# Editing a minibinder against dihydroneopterin aldolase

The target was an archaeal dihydroneopterin aldolase.

Target sequence: MAYTIGLEGYEVHATHGWFDHELERTQPFVVDVTVVTASAGATQLDATVNYADLQGAVDAVLLESEQPYRLLEAMVDAILDRLMATPGVAKATVRIAKPEAPLPHPGGCPWVEASRATEAEP

Starting binder sequence: GEAERELLASLTPREFARRAQKIHLALIARARERGGTPEAVEEAFQELSPDDKAIFRRLVEENGPSMILRALARR

The predicted pose of the binder on its target:
């Protein structure tokens, strides 16, 4: 049996972005993660992803990476890389929003979302 | 003060963000335990070490006090 496990609305203040001032001053990033668990035989279900693993993958990229990211897409890809490497994950979806992004007009909240699944759909 | 400025100058932006996030989450949790009021936030802030106060103050300076209100409103 497969489950969907999610982390919704995780707000992290970090220093990423295209402009140099974004690398020197924190801004909020709002992250949503969902993971569909892998279906396996009973003897292979001893390792499973939990919601703390989702938060950890986000932290590793947004707070603990050695270098800042210029693009939201790169951050989304990096989080997906970590999630898909986690035992028990069949599919992951990551969305990152920048509610305080510098836009030419007031309002709006830019975001990037991507999904990744294991190749082995039988 | 001078000690606070030296602390903040010693941190890269990424070191600052990592420490500030942990402080923020802990502060919100403590404030919620006390009812989630402005008074509860102030009491939780006053319990921080001087270093942690400086870091959290700077985080609020960078992002505005509304970040605290948003965090308290979440479940």
């Amino acid at each position: 049996m497969a489950y969907t496990i999610g982390l919704e609305g995780y707000e992290v203040h970090a220093t990423h972005g295209w402009f140099d001032h974004e690398l020197e001053r924190t801004q909020p990033f709002v992250v949503d993660v969902t993971v569909v668990t892998a279906s396996a035989g009973a003897t292979q279900l001893d390792a499973t992803v939990n919601y703390a693993d989702l938060q950890g993958a986000v932290d590793a990229v947004l707070l603990e990476s050695e270098q800042p990211y210029r693009l939201l897409e790169a951050m989304v890809d990096a989080i997906l890389d970590r999630l898909m490497a986690t035992p028990g994950v069949a599919k992951a979806t990551v969305r990152i929003a920048k509610p305080e992004a510098p836009l030419p007009h007031p309002g709006g909240c830019p975001w990037v979302e991507a999904s990744r699944a294991t190749e082995a759909e039988p | 003060g001078e000690a606070e400025r030296e602390l903040l100058a010693s941190l890269t932006p990424r070191e600052f963000a990592r420490r500030a996030q942990k402080i923020h989450l802990a502060l919100i949790a403590r404030a919620r335990e006390r009812g989630g009021t402005p008074e509860a936030v102030e009491e939780a802030f006053q319990e921080l070490s001087p270093d942690d106060k400086a870091i959290f103050r700077r985080l609020v300076e960078e992002n505005g006090p509304s970040m605290i209100l948003r965090a308290l409103a979440r479940r």

All structures and outcomes here were predicted by computation, and none was measured.

## Trial 1: Asn63→Val

In the starting design, which served as the baseline, Asn63 on helix 4 lay against target His13 and hydrogen-bonded to target Thr26. With valine there, the design ranked far lower. It could not be placed reliably on the target, perhaps because valine's branched, nonpolar side chain cannot supply that hydrogen bond.

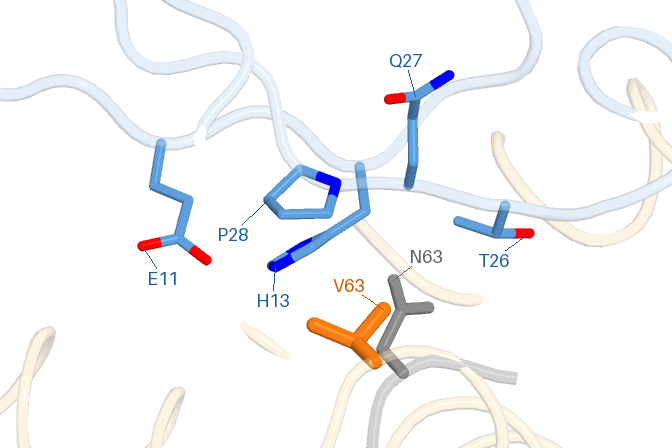
Asn63→Val near target His13 and Thr26, with the old side chain gray, the new one orange and target residues blue. Each close-up shows one of several predicted models, with close polar atoms joined by dashes; the text follows the consensus of the predictions, so the two can differ.

## Trial 2: Glu62→Met + Asn63→Val

The same valine was paired with methionine in place of Glu62, which had contacted target Arg25 and hydrogen-bonded to the backbone and side chain of target Thr26. The predicted effect was strongly negative. No dependable binding geometry emerged, but since valine alone had done the same, the methionine's role was unresolved.

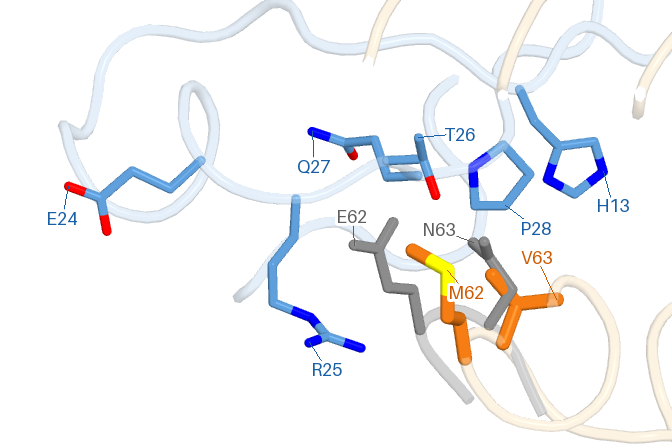
Glu62→Met + Asn63→Val near target His13, Arg25 and Thr26.

## Trial 3: Arg70→Lys

Lysine replaced Arg70 on helix 5, the salt-bridge partner of target Glu11. Predicted affinity was about the same, and the baseline stayed. Lys70 paired with target Glu100 instead, while binder Arg18 gained contact with target Glu64. With both Glu11 and Glu100 in reach, either positive side chain could apparently find a partner.

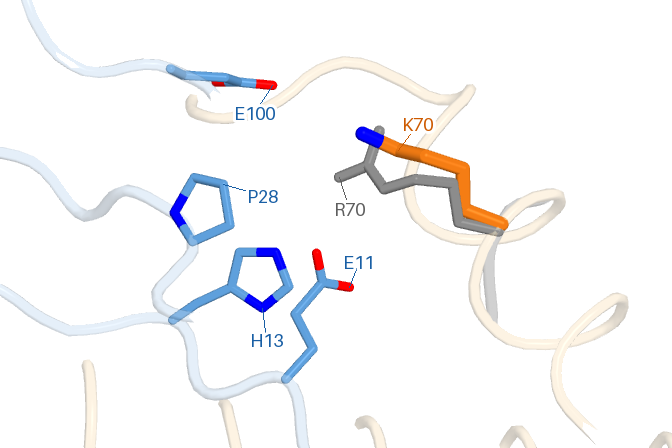
Arg70→Lys near target Glu11 and Glu100.

## Trial 4: Leu25→Arg

Binder Leu25, on helix 2, only grazed target Tyr10 and was changed to arginine. The variant outperformed the baseline in silico and replaced it. The arginine hydrogen-bonded to Tyr10 and formed a salt bridge with target Asp59, and binder Arg18 again picked up target Glu64. A long, charged side chain probably reached polar partners that leucine could not use.

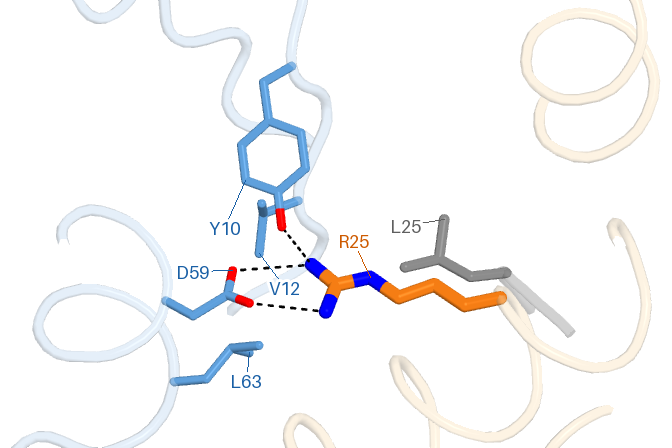
Leu25→Arg near target Tyr10 and Asp59.

## Trial 5: Arg25→Asn + Arg70→Tyr

The binder's new Arg25, linked to target Tyr10 and Asp59, became asparagine, and Arg70, paired with target Glu11, became tyrosine. This design was far inferior by the score. Its placement on the target was uncertain. Each edit removed a positive charge facing an acidic residue, a plausible cause, though their effects could not be separated.

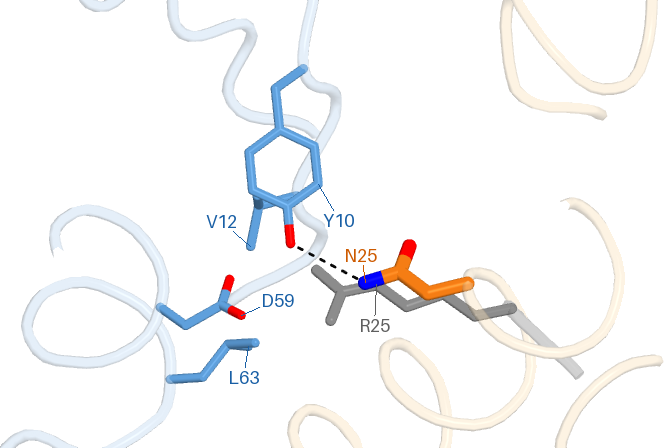
Arg25→Asn near target Tyr10 and Asp59.

## Trial 6: Glu62→Gln

Glu62 on helix 4, resting against target Arg25 and hydrogen-bonded to target Thr26, was swapped for its neutral amide. Predicted affinity was much lower. Yet Gln62 kept those contacts and added a hydrogen bond from its backbone to target Arg25, while binder Arg74 lost its bond to the backbone of target Gly9. With the local contacts preserved, the negative charge beside the target's arginine may have been what mattered.

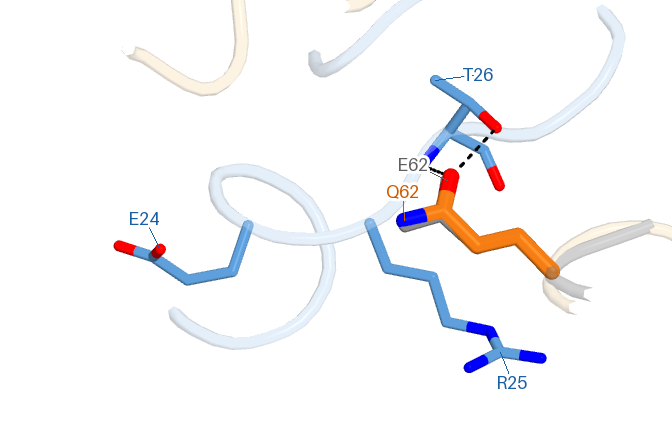
Glu62→Gln near target Glu24, Arg25 and Thr26.

## Trial 7: Arg14→Glu + Glu62→Leu

Arg14 on helix 2, which hydrogen-bonded to target Ser65 and touched target Pro68, became glutamate. Leucine simultaneously replaced Glu62 opposite target Arg25 and Thr26. The pair ranked far below the baseline and gave no trustworthy complex. Losing the charge at position 62 might have sufficed, so the charge reversal at 14 could not be judged separately.

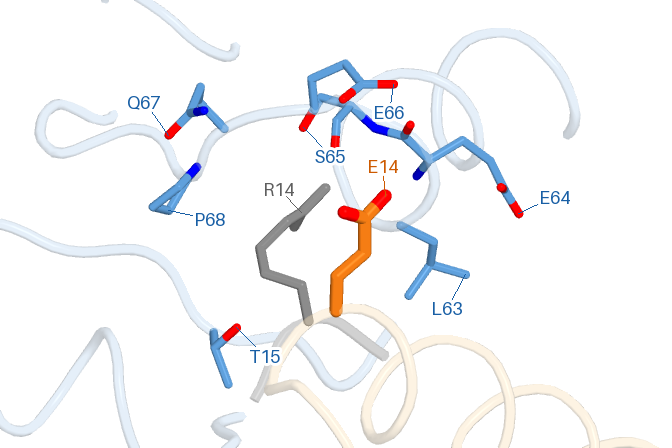
Arg14→Glu near target Ser65 and Pro68, with the variant laid onto the earlier design's pose.

## Trial 8: Arg70→Gln

Glutamine was tried in place of Arg70, which bridged from helix 5 to target Glu11. The design underperformed heavily in silico, with no reliable docking arrangement. Glutamine can hydrogen-bond but carries no charge. Since lysine had been tolerated, positive charge looked like the requirement here, consistent with the tyrosine variant in trial 5.

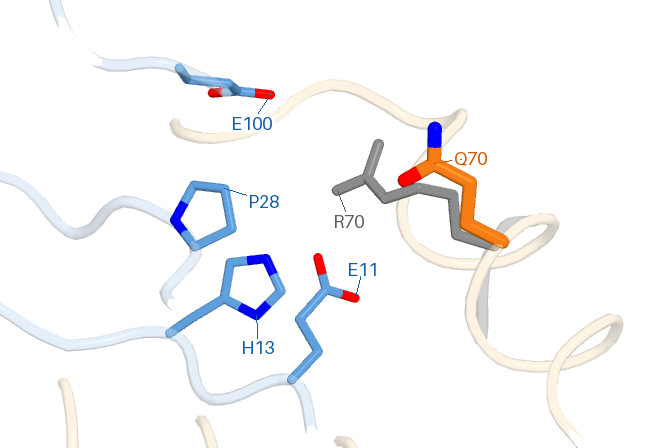
Arg70→Gln near target Glu11 and Glu100.

## Trial 9: Gln21→Asp

Gln21 on helix 2 sat against target Val12 and Leu63 and hydrogen-bonded to the backbone and side chain of target His13. Changing it to aspartate had a large negative predicted effect. The binder no longer had a well-defined position. Aspartate is shorter, charged and unable to donate a side-chain hydrogen bond, which probably suited this partly nonpolar site poorly.

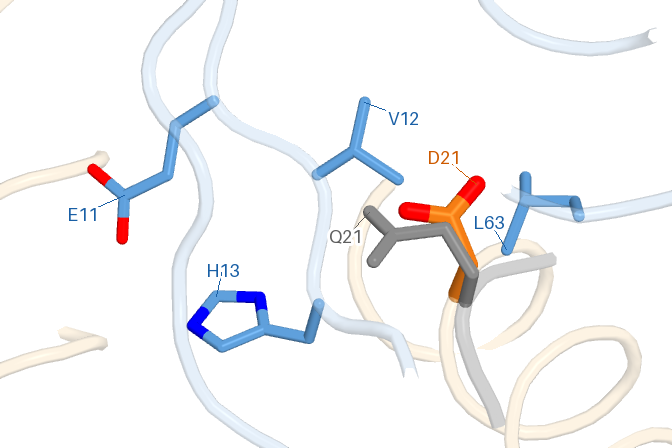
Gln21→Asp near target Val12, His13 and Leu63.

## Trial 10: Lys22→Arg + Ser66→Glu

Lys22 on helix 2 became arginine and Ser66 on helix 5 became glutamate; neither had touched the target consistently. The combination ranked higher, and both edits entered the baseline. The new residues made no lasting target contacts either, and binder Arg74 lost its salt bridge to target Glu11. The contacts did not explain the gain, and neither edit could be credited alone.

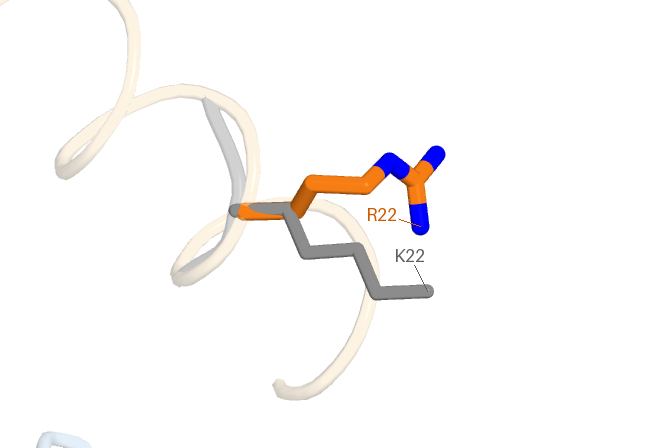
Lys22→Arg, with no target residue close enough to be drawn.

## Trial 11: Phe56→Tyr

Phe56 on helix 4, which had no persistent contact with the target, acquired a hydroxyl as tyrosine. The result was superior by the score and became the baseline. Tyr56 likewise stayed clear of the target. An effect on the binder's own fold was possible, but the interface offered no explanation.

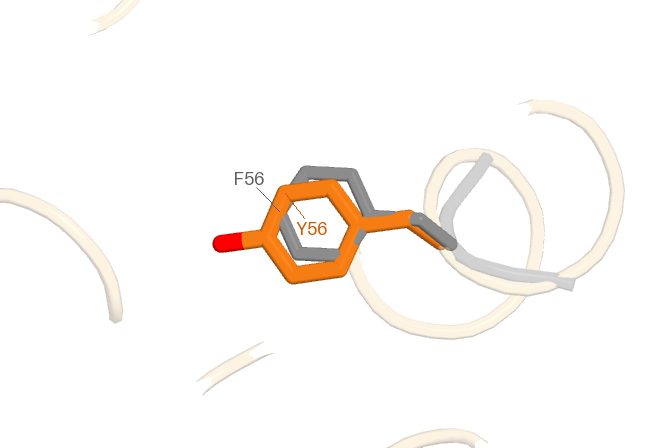
Phe56→Tyr, with no target residue near enough to appear.

## Trial 12: Pro13→Tyr

Tyrosine replaced Pro13, which nestled against target Thr15, Leu23 and Glu24 from helix 2. Predicted affinity was far lower, and the modelled complex was unreliable. The large aromatic ring may not have fitted where the compact proline had, or proline's rigid backbone may have helped position the helix.

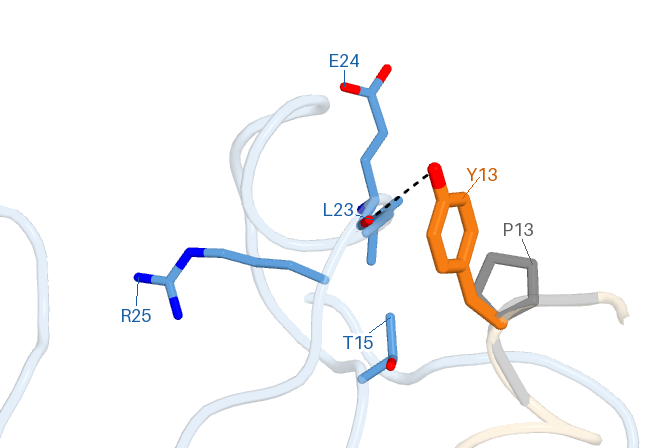
Pro13→Tyr near target Thr15, Leu23 and Glu24.

## Trial 13: His24→Ile

His24 on helix 2, in only glancing contact with target His13, was changed to isoleucine. The variant ranked much lower. Ile24 remained just as marginal, but other contacts shifted. Binder Gln21 traded its hydrogen bond to the His13 side chain for one to the backbone of target Glu11, binder Leu59 left target Thr26, and the backbone of binder Glu61 lost its bond to target Arg25. His24 may therefore have supported the interface indirectly.

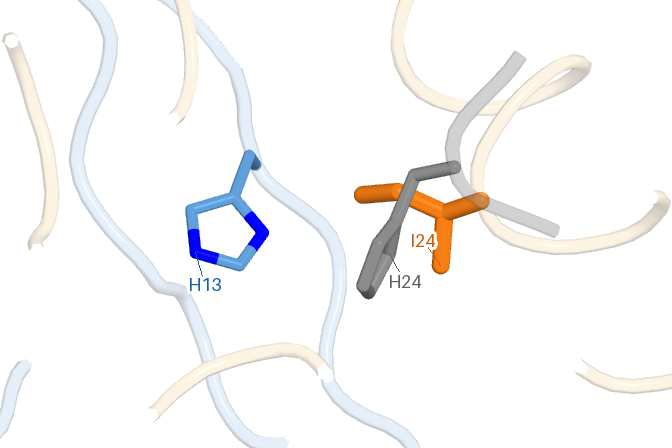
His24→Ile near target His13.

## Trial 14: Gln21→Asn

Gln21, in contact with target Val12, His13 and Leu63, was shortened to asparagine. The predicted effect was roughly neutral, and the edit was not carried forward. Asn21 kept the hydrogen bond to the His13 backbone and lay against His13 and Leu63. The Val12 contact and the bond to the His13 side chain disappeared, as did binder Glu61's bond to target Arg25. Since the similarly sized aspartate had fared so badly, a neutral amide seemed more important than length.

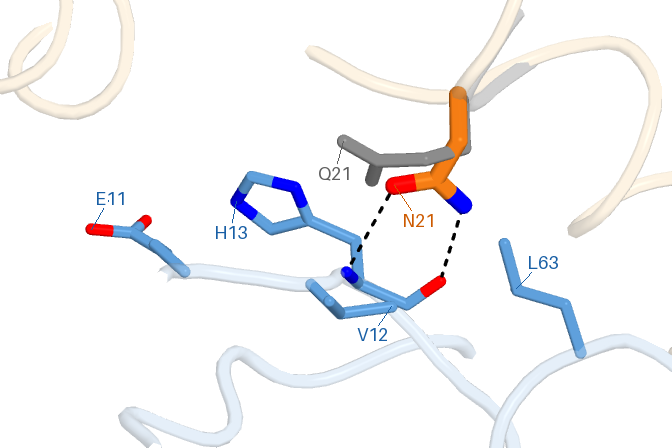
Gln21→Asn near target Val12, His13 and Leu63.

## Trial 15: Glu62→Tyr + Arg74→Lys

Tyrosine replaced Glu62 opposite target Arg25 and Thr26, and lysine replaced Arg74, a loop residue that touched target Gly9 and hydrogen-bonded to its backbone. In silico, the design underperformed by a wide margin. Tyr62 held on to target Arg25 but lost the bonds to Thr26, while Lys74 kept the Gly9 bond and added a salt bridge to target Glu11. Binder Asn63 gained a bond to the Thr26 backbone, and binder Glu61 lost its bond to target Arg25. Earlier trials made position 62 the likelier cause.

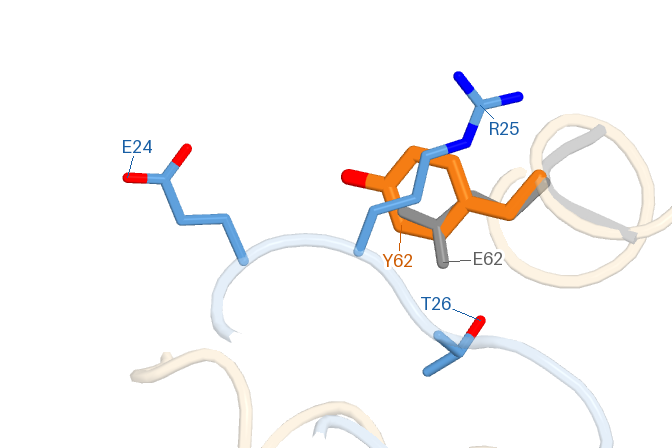
Glu62→Tyr from the paired edit, near target Glu24, Arg25 and Thr26.

## Trial 16: Glu62→Tyr

The same replacement of Glu62, the partner of target Arg25 and Thr26, was made with Arg74 intact. It was far inferior to the baseline by the score. Tyr62 merely leaned on target Arg25, without hydrogen bonds to it or Thr26, and binder Glu61 again lost its backbone bond. Tyrosine alone was thus enough for a large drop, probably because it supplied neither the carboxylate's charge nor its bonding geometry.

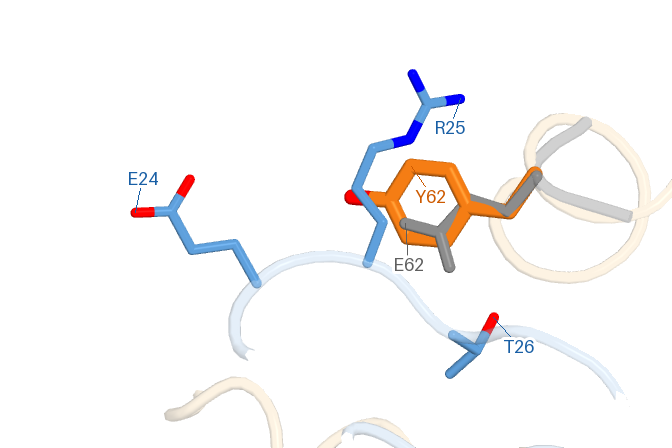
Glu62→Tyr alone, near target Glu24, Arg25 and Thr26.

## Trial 17: Arg14→Tyr

In this baseline, Arg14 on helix 2 hydrogen-bonded to the backbones of target Leu63 and Ser65 and to the Ser65 side chain. With tyrosine in its place, predicted affinity was lower. Tyr14 made equivalent bonds and also pressed against target Leu63, Ser65 and Pro68. Binder Ala17 and Gln21 gained packing with target Ala14 and His13, respectively, but binder Pro13 lost target Thr15 and binder Glu61 lost target Arg25. Those losses, or the missing positive charge, may have outweighed the added packing.

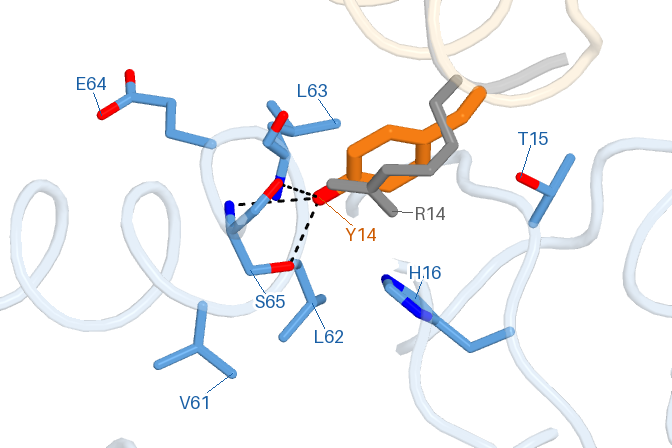
Arg14→Tyr near target Leu63, Glu64 and Ser65.

## Final design: Lys22→Arg + Leu25→Arg + Phe56→Tyr + Ser66→Glu

The best design was the baseline set in trial 11. It ranked far higher than the start, and its interface was predicted with confidence.

Final sequence: GEAERELLASLTPREFARRAQRIHRALIARARERGGTPEAVEEAFQELSPDDKAIYRRLVEENGPEMILRALARR

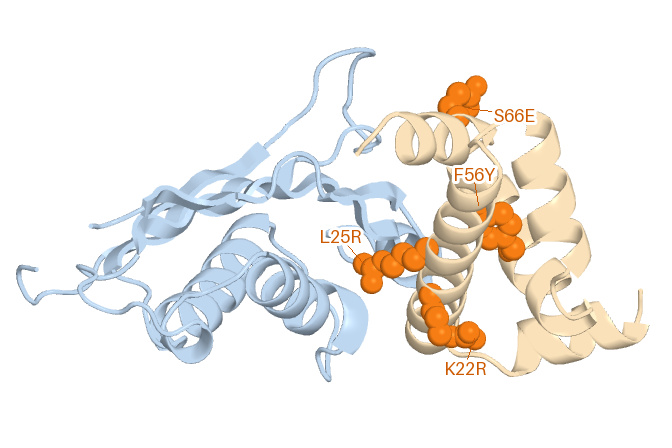
The final complex, with the target pale blue, the binder pale orange and the side chains that differ from the start as orange spheres.

## What the predictions favored

On helix 2, the predictions favored arginine at binder position 25, reaching target Tyr10 and Asp59, and a neutral amide at 21 against the backbone of target His13. Proline at 13 and arginine at 14 were each preferred to tyrosine, and histidine at 24 to isoleucine despite its slight direct contact.

On helix 4, they favored glutamate at binder position 62, facing target Arg25 and Thr26, and asparagine at 63, beside target His13 and Thr26. On helix 5, position 70 called for a positive charge, arginine or lysine, near target Glu11 and Glu100. Binder Phe16, Arg18, Leu59, Glu61, Met67 and Arg74 also contacted the target but were never edited alone. Tyr56 and the Arg22 + Glu66 pair improved the ranking without steady contacts.

The edits to avoid, by these predictions, were those that removed the charge at 62 or 70, put an acid at 21 or valine at 63, or added aromatic bulk at 13. Neither preserved hydrogen bonds nor extra packing ensured that predicted affinity would hold.